How to Hold an MPN Domain: Substitutions in a Three-Helix Minibinder

Our target is a Mov34/MPN/PAD-1 family protein from Solirubrobacterales, possibly just one domain of it.

The target's sequence: MRISQELLDQVVAHALRDAPDECCGLLGVKDGDVVSVHELENVLQGPKVFGFELGGSSYPRAMMAIDDEEADAGVLYHSHTRSKPYPSQTDINFGRDPQRLPGVEWLIIGTKGEEPEIRSYLIAEDGGVTEVPVTVVD

The binder we start from: SDSERERRRAETRKRLKVLILVAKHVLNELKSILAKGVKPNQEDYEKAYGEFVARYESIKARAGEGSAELLKELKKLLEEIANVLEAIANQ

Folding the sequences together gives this model.
């Protein structure tokens, strides 16, 4: 993905604000450029330090707002507060599921360390994980 | 032209498939809420539902050929969401 520093800062701020709970959100994308950040409520029932779940009214509203922008919900982001910014098995099961958001880019913000570590991935239907670049543009 | 019209139809089908995935997720979440007897923020869900229906109607009004099955599926999901929201309101 290509993302401005301003929008990336918003994602990181969301992750730091919600820590030690995992945060989640969606990015609107036009032609590989991130054009919007949509923060979501993490509705996981149980400890949110171990995962996230999409839901509540924030999820359908974000999807409709992205559609109003004539963008794609091209990136799903979430934070890892206790592990490296790499997809867990639960993330992989989510990412390969055709009933969820198939084909979305996974942006993971690691907040365990002193400074945020930011990585992005594609998750294939077979569960294969491929890292992709996060390119900061002005 | 035929290729531009086909591209617009493909874009409409893509939008409908995304909305169907979102509607399925919302329906499953609301069914879980109903089964547990938990009280959600009912007004927030009803507002989001109304916005979803308005988007369905807008797409339906402009949809060309090739979207009928997806529109039918989305309509059915929205009707099921309304039924579950009503059941939650009455518990």
């Amino acid at each position: 993905m290509r993302i401005s520093q301003e929008l990336l800062d918003q994602v990181v701020a969301h992750a730091l604000r919600d820590a030690p709970d995992e945060c989640c959100g969606l990015l609107g994308v036009k032609d590989g450029d991130v054009v919007s950040v949509h923060e979501l409520e993490n509705v996981l029932q149980g400890p949110k330090v171990f995962g996230f779940e999409l839901g509540g009214s924030s999820y359908p509203r974000a999807m409709m707002a992205i559609d109003d922008e004539e963008a794609d919900a091209g990136v799903l982001y979430h934070s890892h507060t206790r592990s490296k910014p790499y997809p867990s098995q639960t993330d992989i099961n989510f990412g390969r599921d055709p009933q969820r958001l198939p084909g979305v880019e996974w942006l993971i913000i690691g907040t365990k360390g002193e400074e945020p570590e930011i990585r992005s991935y594609l998750i294939a239907e077979d569960g294969g994980v491929t890292e992709v670049p996060v390119t900061v543009v002005d | 032209s035929d290729s531009e019209r086909e591209r617009r139809r493909a874009e409409t089908r893509k939008r409908l498939k995304v909305l169907i995935l979102v509607a399925k997720h919302v329906l499953n979440e609301l069914k879980s809420i109903l089964a547990k007897g938990v009280k959600p923020n009912q007004e927030d869900y009803e507002k989001a539902y109304g916005e979803f229906v308005a988007r369905y109607e807008s797409i339906k009004a402009r949809a060309g050929e090739g979207s009928a099955e997806l529109l039918k599926e989305l309509k059915k999901l929205l009707e099921e969401i309304a039924n579950v929201l009503e059941a939650i309101a009455n518990q």

Everything here is computed, not measured: a structure prediction model's interface score, rather than any assay, decides how each candidate fares.

The first candidate is H25V/F52V, made on the starting design, which is our first template. In that template, H25 on the binder's helix 1 hydrogen-bonds to the backbone of the target's L54 and rests on Y59, while F52 on helix 2 lies against M64. Probably, H25V/F52V leaves the binder binding the target less tightly, a plain loss, so the template stays. V25 still covers Y59 and reaches P60, but V52 hardly meets M64, and the pose shifts. One likely factor is that valine cannot make histidine's hydrogen bond, though the two changes aren't separated.

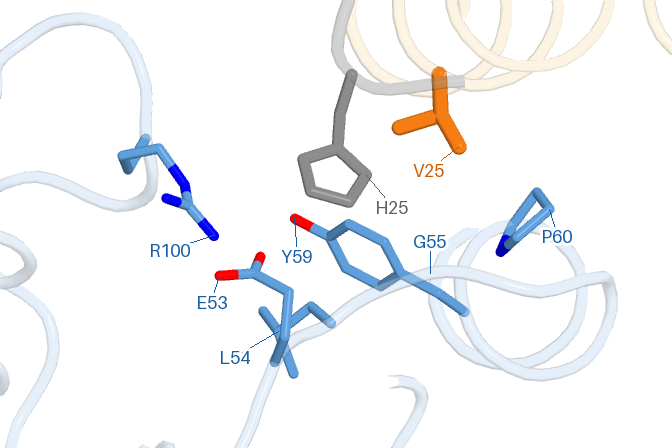
Close-up of H25V near target residues E53, L54, G55, Y59, P60 and R100, with the old side chain in gray, the new one in orange and the target in blue. In every panel, a dashed line is a polar contact in that particular model; the text goes by what most predictions agree on, which may be fewer bonds.

Next comes V22I/H25F. V22, also on helix 1, sits in a greasy patch made by the target's Y59, P60 and M63, and H25 is the histidine we have just met. As a result of V22I/H25F, predicted affinity decreases by a wide margin, and the template is unchanged. The model can't settle on a binding pose, so there are no new contacts to read. Phenylalanine keeps an aromatic ring but loses the polar atoms that histidine offers L54, which may contribute.

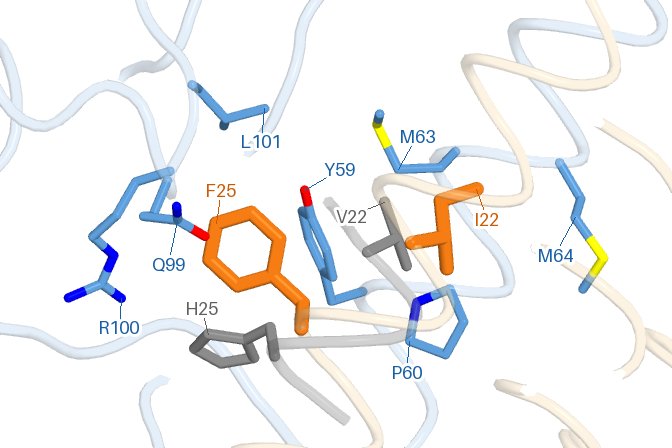
Close-up of H25F and V22I near target residues Y59, P60, M63, M64, Q99, R100 and L101.

Now helix 2, with F52E/R55F. F52 covers the target's M64. R55 does more: it hydrogen-bonds to the backbone of M64, lies along M64 and D67, and forms salt bridges with D67 and D68. The F52E/R55F variant's engagement with the target likely fades, and severely, so we keep the template. Again the placement is uncertain. A plausible reason is charge: the pair removes a positive group facing two aspartates and adds a negative one nearby.

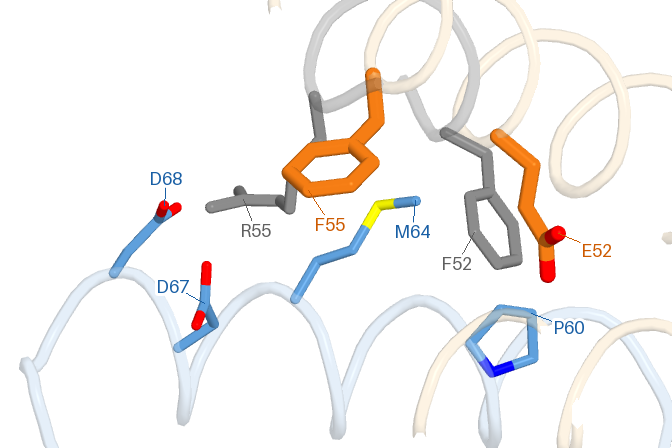
Close-up of R55F and F52E near target residues P60, M64, D67 and D68.

The next candidate, K24H/R55N, returns to that arginine. K24, on helix 1, only grazes the target's Q99, whereas R55 has the contacts with M64, D67 and D68 just described. Introducing K24H/R55N is expected to lower binding to the target a great deal, and the template stands. No reliable pose emerges. Asparagine is polar but shorter and uncharged, so it can't replace arginine's salt bridges, which probably matters here.

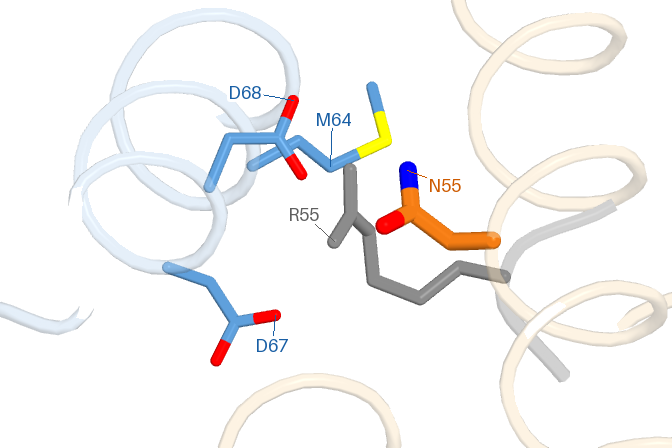
Close-up of R55N near target residues M64, D67 and D68.

Here is a single substitution, K14L. K14 lies near the start of helix 1 and pairs its positive charge with the target's D72. Tried K14L; binding to the target drops steeply, per model, and the template carries on. The predicted complex is too uncertain to show what L14 touches. Leucine has no charge to offer an aspartate, and that is the simplest inference.

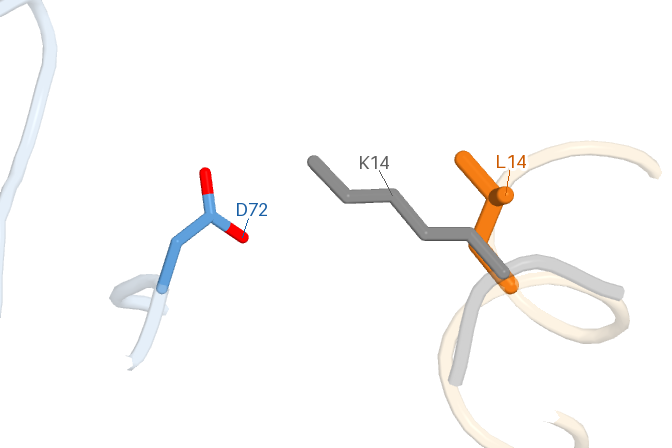
Close-up of K14L near target residue D72.

E29Q/F52G takes us to the far end of the helix 1 contact. E29 lies against the target's G55 and hydrogen-bonds to the backbone of G56; F52 is the phenylalanine on M64. In this model, E29Q/F52G appears to leave the binder much worse at binding the target, so nothing carries forward. The binding mode is unresolved. Glutamine can still hydrogen-bond, but glycine has no side chain to cover M64, so the loss at 52 may weigh more. The pair can't prove it.

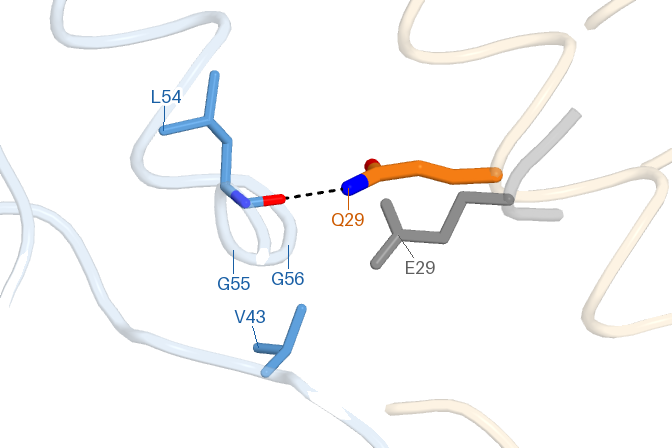
Close-up of E29Q near target residues V43, L54, G55 and G56.

In L21M/D44N, L21 on helix 1 rests on the target's Q99, and D44, at the start of helix 2, just brushes S57 and R61. Probably, L21M/D44N leaves the binder binding the target far less tightly, and we hold on to the template. The model gives no dependable pose. Asparagine gives up a negative charge near R61, a possible cost, but the contacts don't really account for so large a drop.

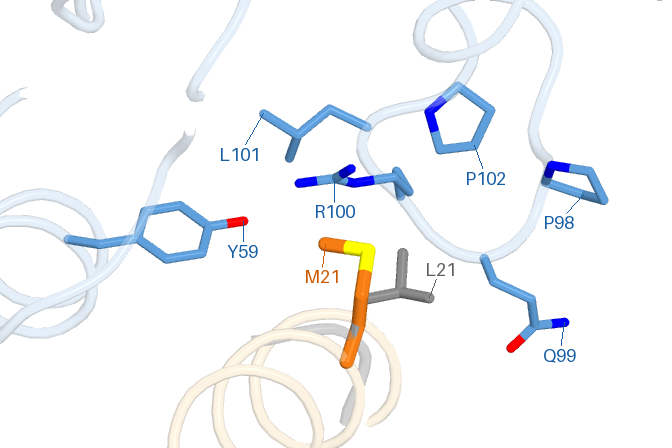
Close-up of L21M near target residues Y59, P98, Q99, R100, L101 and P102.

Y45I is another single substitution. Y45 on helix 2 lays its side chain against the target's G56. As a result of Y45I, predicted affinity decreases heavily, and the template remains. There is no trustworthy pose for I45. Isoleucine is greasy but lacks both the aromatic ring and the hydroxyl, so it may be a poor stand-in in this arrangement.

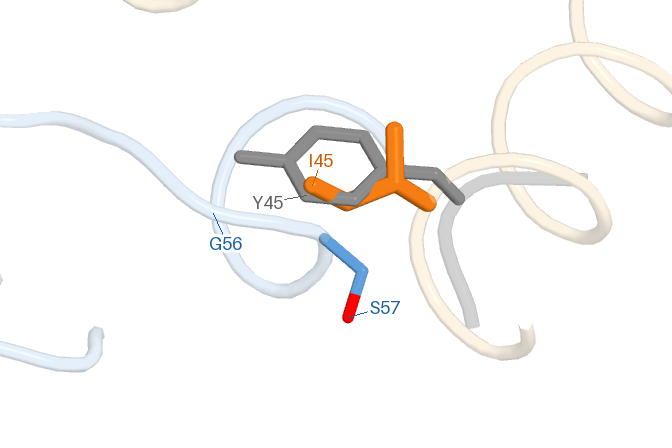
Close-up of Y45I near target residues G56 and S57.

Back on helix 1, L21F changes only the leucine that rests on Q99. The L21F variant's engagement with the target likely fades, again by a large amount, and the template is kept. The pose is left undetermined. Phenylalanine brings bulk and a ring, but nothing polar to offer the polar Q99, which is one reading of the result.

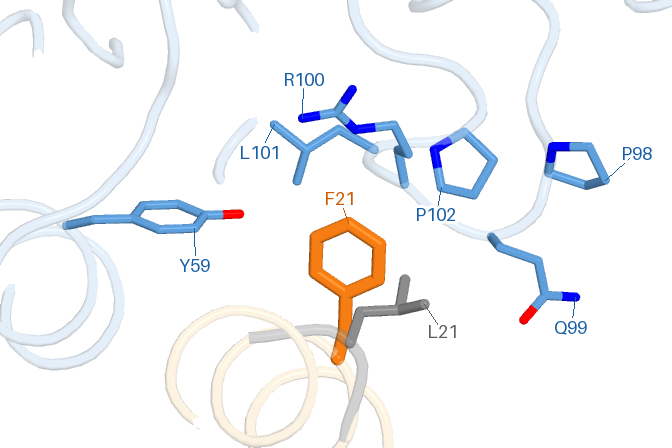
Close-up of L21F near target residues Y59, P98, Q99, R100, L101 and P102.

With V26F/D44Y, we change V26, the helix 1 valine against the target's P60, together with D44, which lies loosely by S57 and R61. Introducing V26F/D44Y is expected to lower binding to the target markedly; the template stays put. The model doesn't commit to a pose. Two larger rings may be hard to fit, and the tyrosine also removes a negative charge near R61, but we can't apportion the loss.

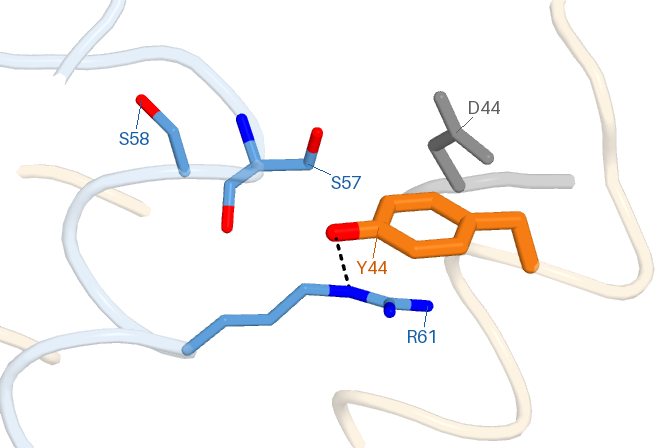
Close-up of D44Y near target residues S57, S58 and R61.

L21K/S32E puts charge at both positions. L21 still sits on Q99, while S32, farther along helix 1, has no lasting contact with the target. Tried L21K/S32E; binding to the target drops far, per model, and the template is untouched. No contacts can be assigned with confidence. A lysine at 21 would come close to the target's R100, so like charges may repel, though S32E could also play a part.

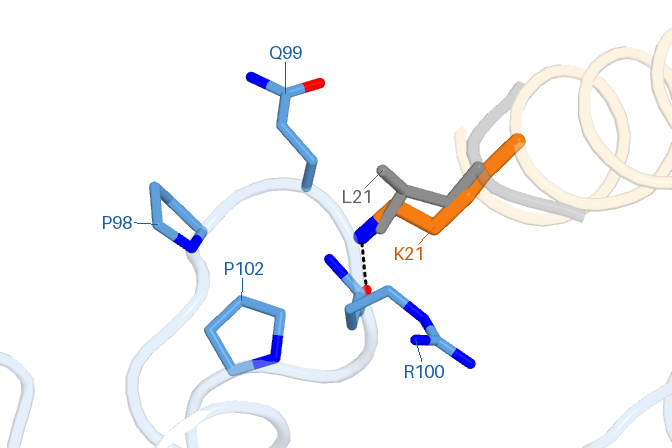
Close-up of L21K near target residues P98, Q99, R100 and P102.

A89K moves to helix 3, near the end of the chain. A89 makes no steady contact with the target in the template. In this model, A89K appears to leave the binder far better at binding the target, so K89 joins the template. Yet K89 makes no steady target contact here either. The contacts don't explain the gain.

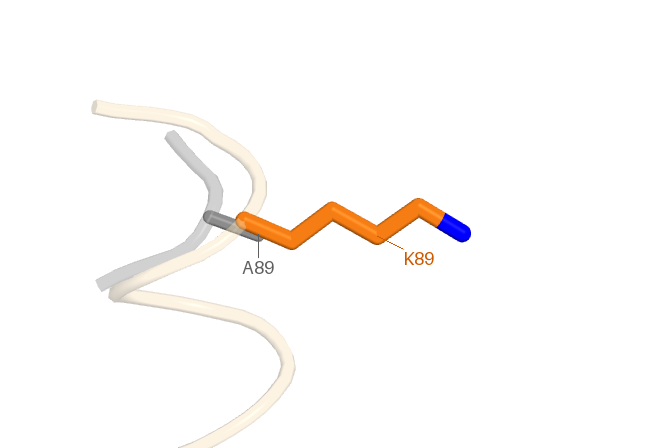
Close-up of A89K, with no target residue close enough to be drawn.

On this new template, we look at H25W. H25 still hydrogen-bonds to the backbone of L54, and lies on L54 and Y59. Probably, H25W leaves the binder binding the target far less tightly, so H25 stays. Now there is a pose to inspect, and W25 is busy: it touches L54, Y59, F94 and R100, and hydrogen-bonds to the backbone of Q99. But the binder's D44 and E51 lose their salt bridges with the target's R61. The big ring may buy its contacts at the expense of that charge pairing.

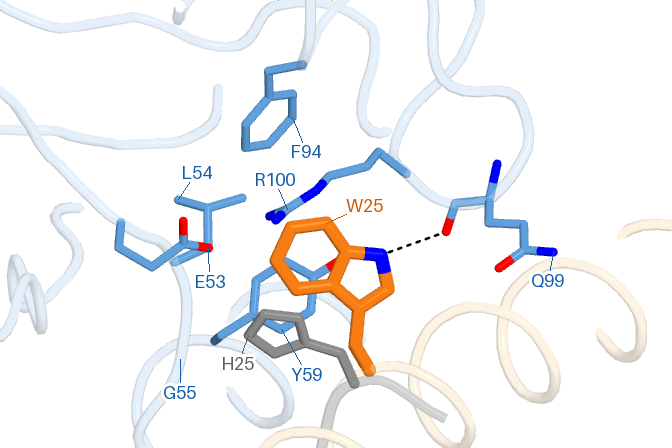
Close-up of H25W near target residues E53, L54, G55, Y59, F94, Q99 and R100.

H25S goes the other way in size, at the same histidine with the same contacts to L54 and Y59. As a result of H25S, predicted affinity decreases greatly, and the template holds. S25 only skims Y59, and the hydrogen bond to L54 is gone. D44 also lets go of S57 and R61. Serine is polar, but probably too short to do histidine's job.

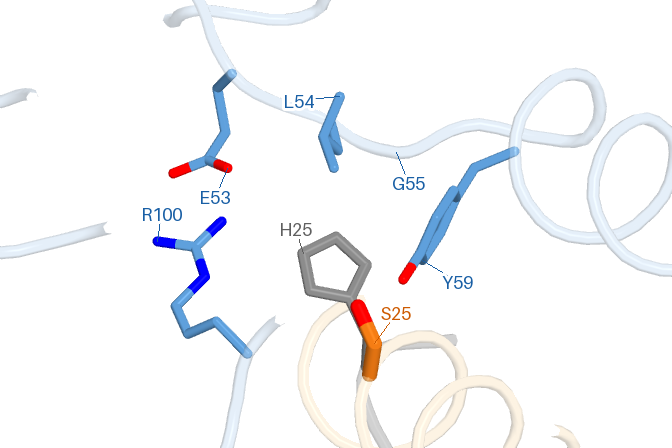
Close-up of H25S near target residues E53, L54, G55, Y59 and R100.

L21M/D44N returns, this time on the template with K89. L21 rests on Q99, while D44 now hydrogen-bonds to S57 and forms a salt bridge with R61. The L21M/D44N variant's engagement with the target likely remains steady, about level with the template, which we keep. M21 reaches R100 and L101, while N44 barely meets S57. Methionine's new greasy contact may offset the lost charge pair. The same substitutions fare differently on a different background.

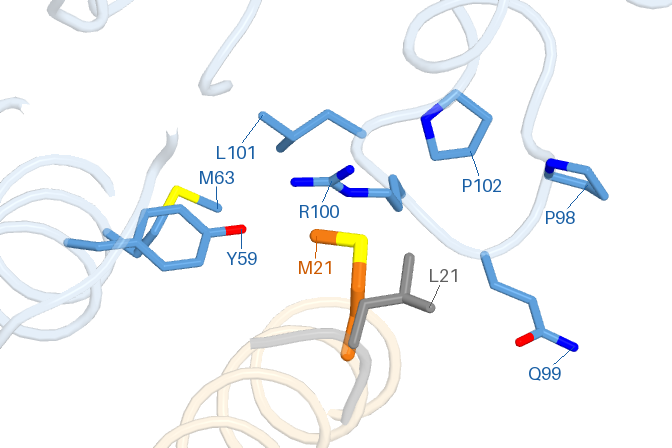
Close-up of L21M near target residues Y59, M63, P98, Q99, R100, L101 and P102.

L21S/V22L alters two neighbors on helix 1: L21 on Q99, and V22 in the patch of Y59, P60 and M63. Introducing L21S/V22L is expected to lower binding to the target substantially, and the template survives. The pose becomes uncertain once more. Serine gives up most of leucine's greasy surface, which may hurt, but the effect of V22L is not isolated.

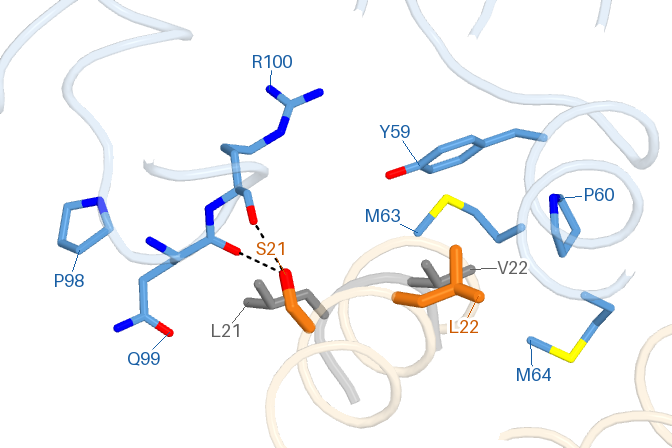
Close-up of V22L and L21S near target residues Y59, P60, M63, M64, P98, Q99 and R100.

L21F/H25Y places two aromatic rings on helix 1, replacing the leucine on Q99 and the histidine on L54 and Y59. Tried L21F/H25Y; binding to the target drops strongly, per model, and the template stays. On paper the contacts look rich: F21 touches Q99, R100, L101 and P102, and Y25 hydrogen-bonds to the backbones of L54 and G55. Meanwhile V22 loses Y59 and E51 loses R61. Those losses may matter, but the contacts alone don't explain the size of the drop.

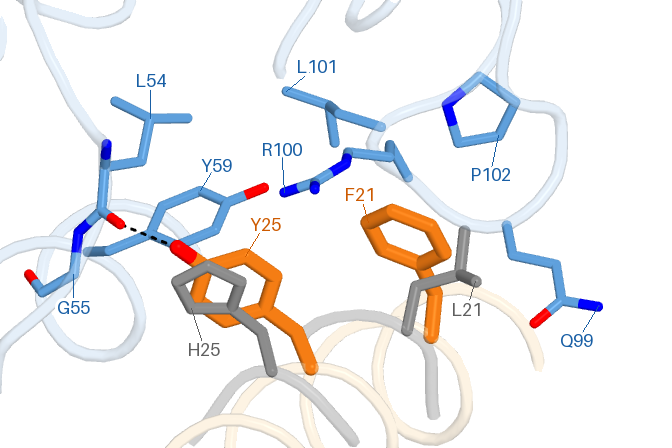
Close-up of H25Y and L21F near target residues L54, G55, Y59, Q99, R100, L101 and P102.

L21Y/Y45Q changes L21, on Q99, and Y45, on G56. In this model, L21Y/Y45Q appears to leave the binder far better at binding the target, and both substitutions enter the template. Y21 lies on Q99 and R100 and hydrogen-bonds to D97, whereas Q45 has no steady target contact. The pose shifts: L19 meets M63 and D67, K75 meets M64, and the K14 and D44 salt bridges disappear. Tyrosine's hydroxyl, absent from phenylalanine, may help at 21, but Y45Q and the shift share the credit.

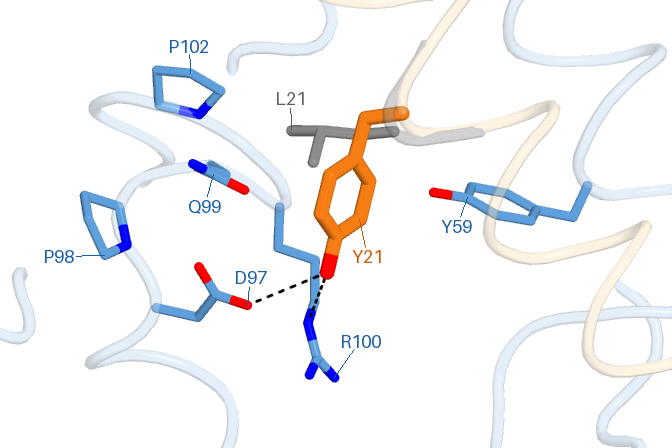
Close-up of L21Y near target residues Y59, D97, P98, Q99, R100 and P102.

That candidate is the overall best, the starting design plus L21Y, Y45Q and A89K, and it is predicted to bind far better than the start.

The final sequence: SDSERERRRAETRKRLKVLIYVAKHVLNELKSILAKGVKPNQEDQEKAYGEFVARYESIKARAGEGSAELLKELKKLLEEIANVLEAIKNQ

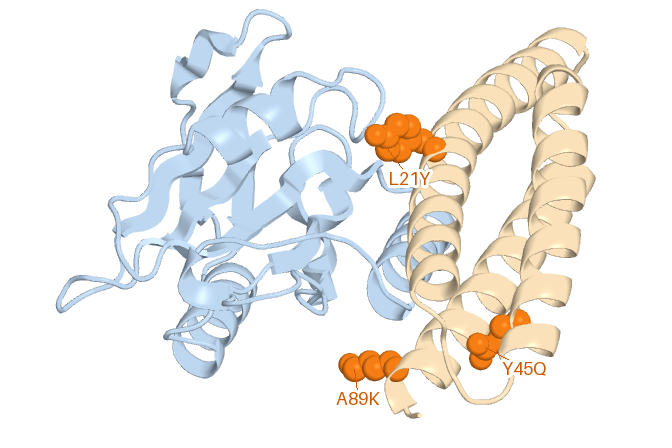
The whole final complex, target in pale blue and binder in pale orange, with the side chains that differ from the start as orange spheres.

So what does this target want from a binder? The predictions favor helix 1 along the groove, with small greasy side chains at V22 and V26 against Y59, P60 and M63. They favor histidine at 25, reaching the backbone of L54: every replacement tried there loses, and tryptophan and serine do so on their own. At 21, a tyrosine that meets D97, Q99 and R100 looks best, with the doubt that it came with Y45Q; phenylalanine alone loses badly.

Charge should be matched. The target's D67 and D68 call for positive side chains, supplied by R55 at first and by R15 and K75 in the final pose. Its R61 calls for negative ones, now E79 and E86 on helix 3. K89 pairs with E41 in the final model, though not when it first appears. Avoid stripping charge from these pairs, and don't count contacts as proof: bulky rings at 25 gain several and are still predicted to lose. Finally, judge each substitution in its own pose, since K14 and Y45 seem to matter early, yet neither position touches the target steadily in the final model.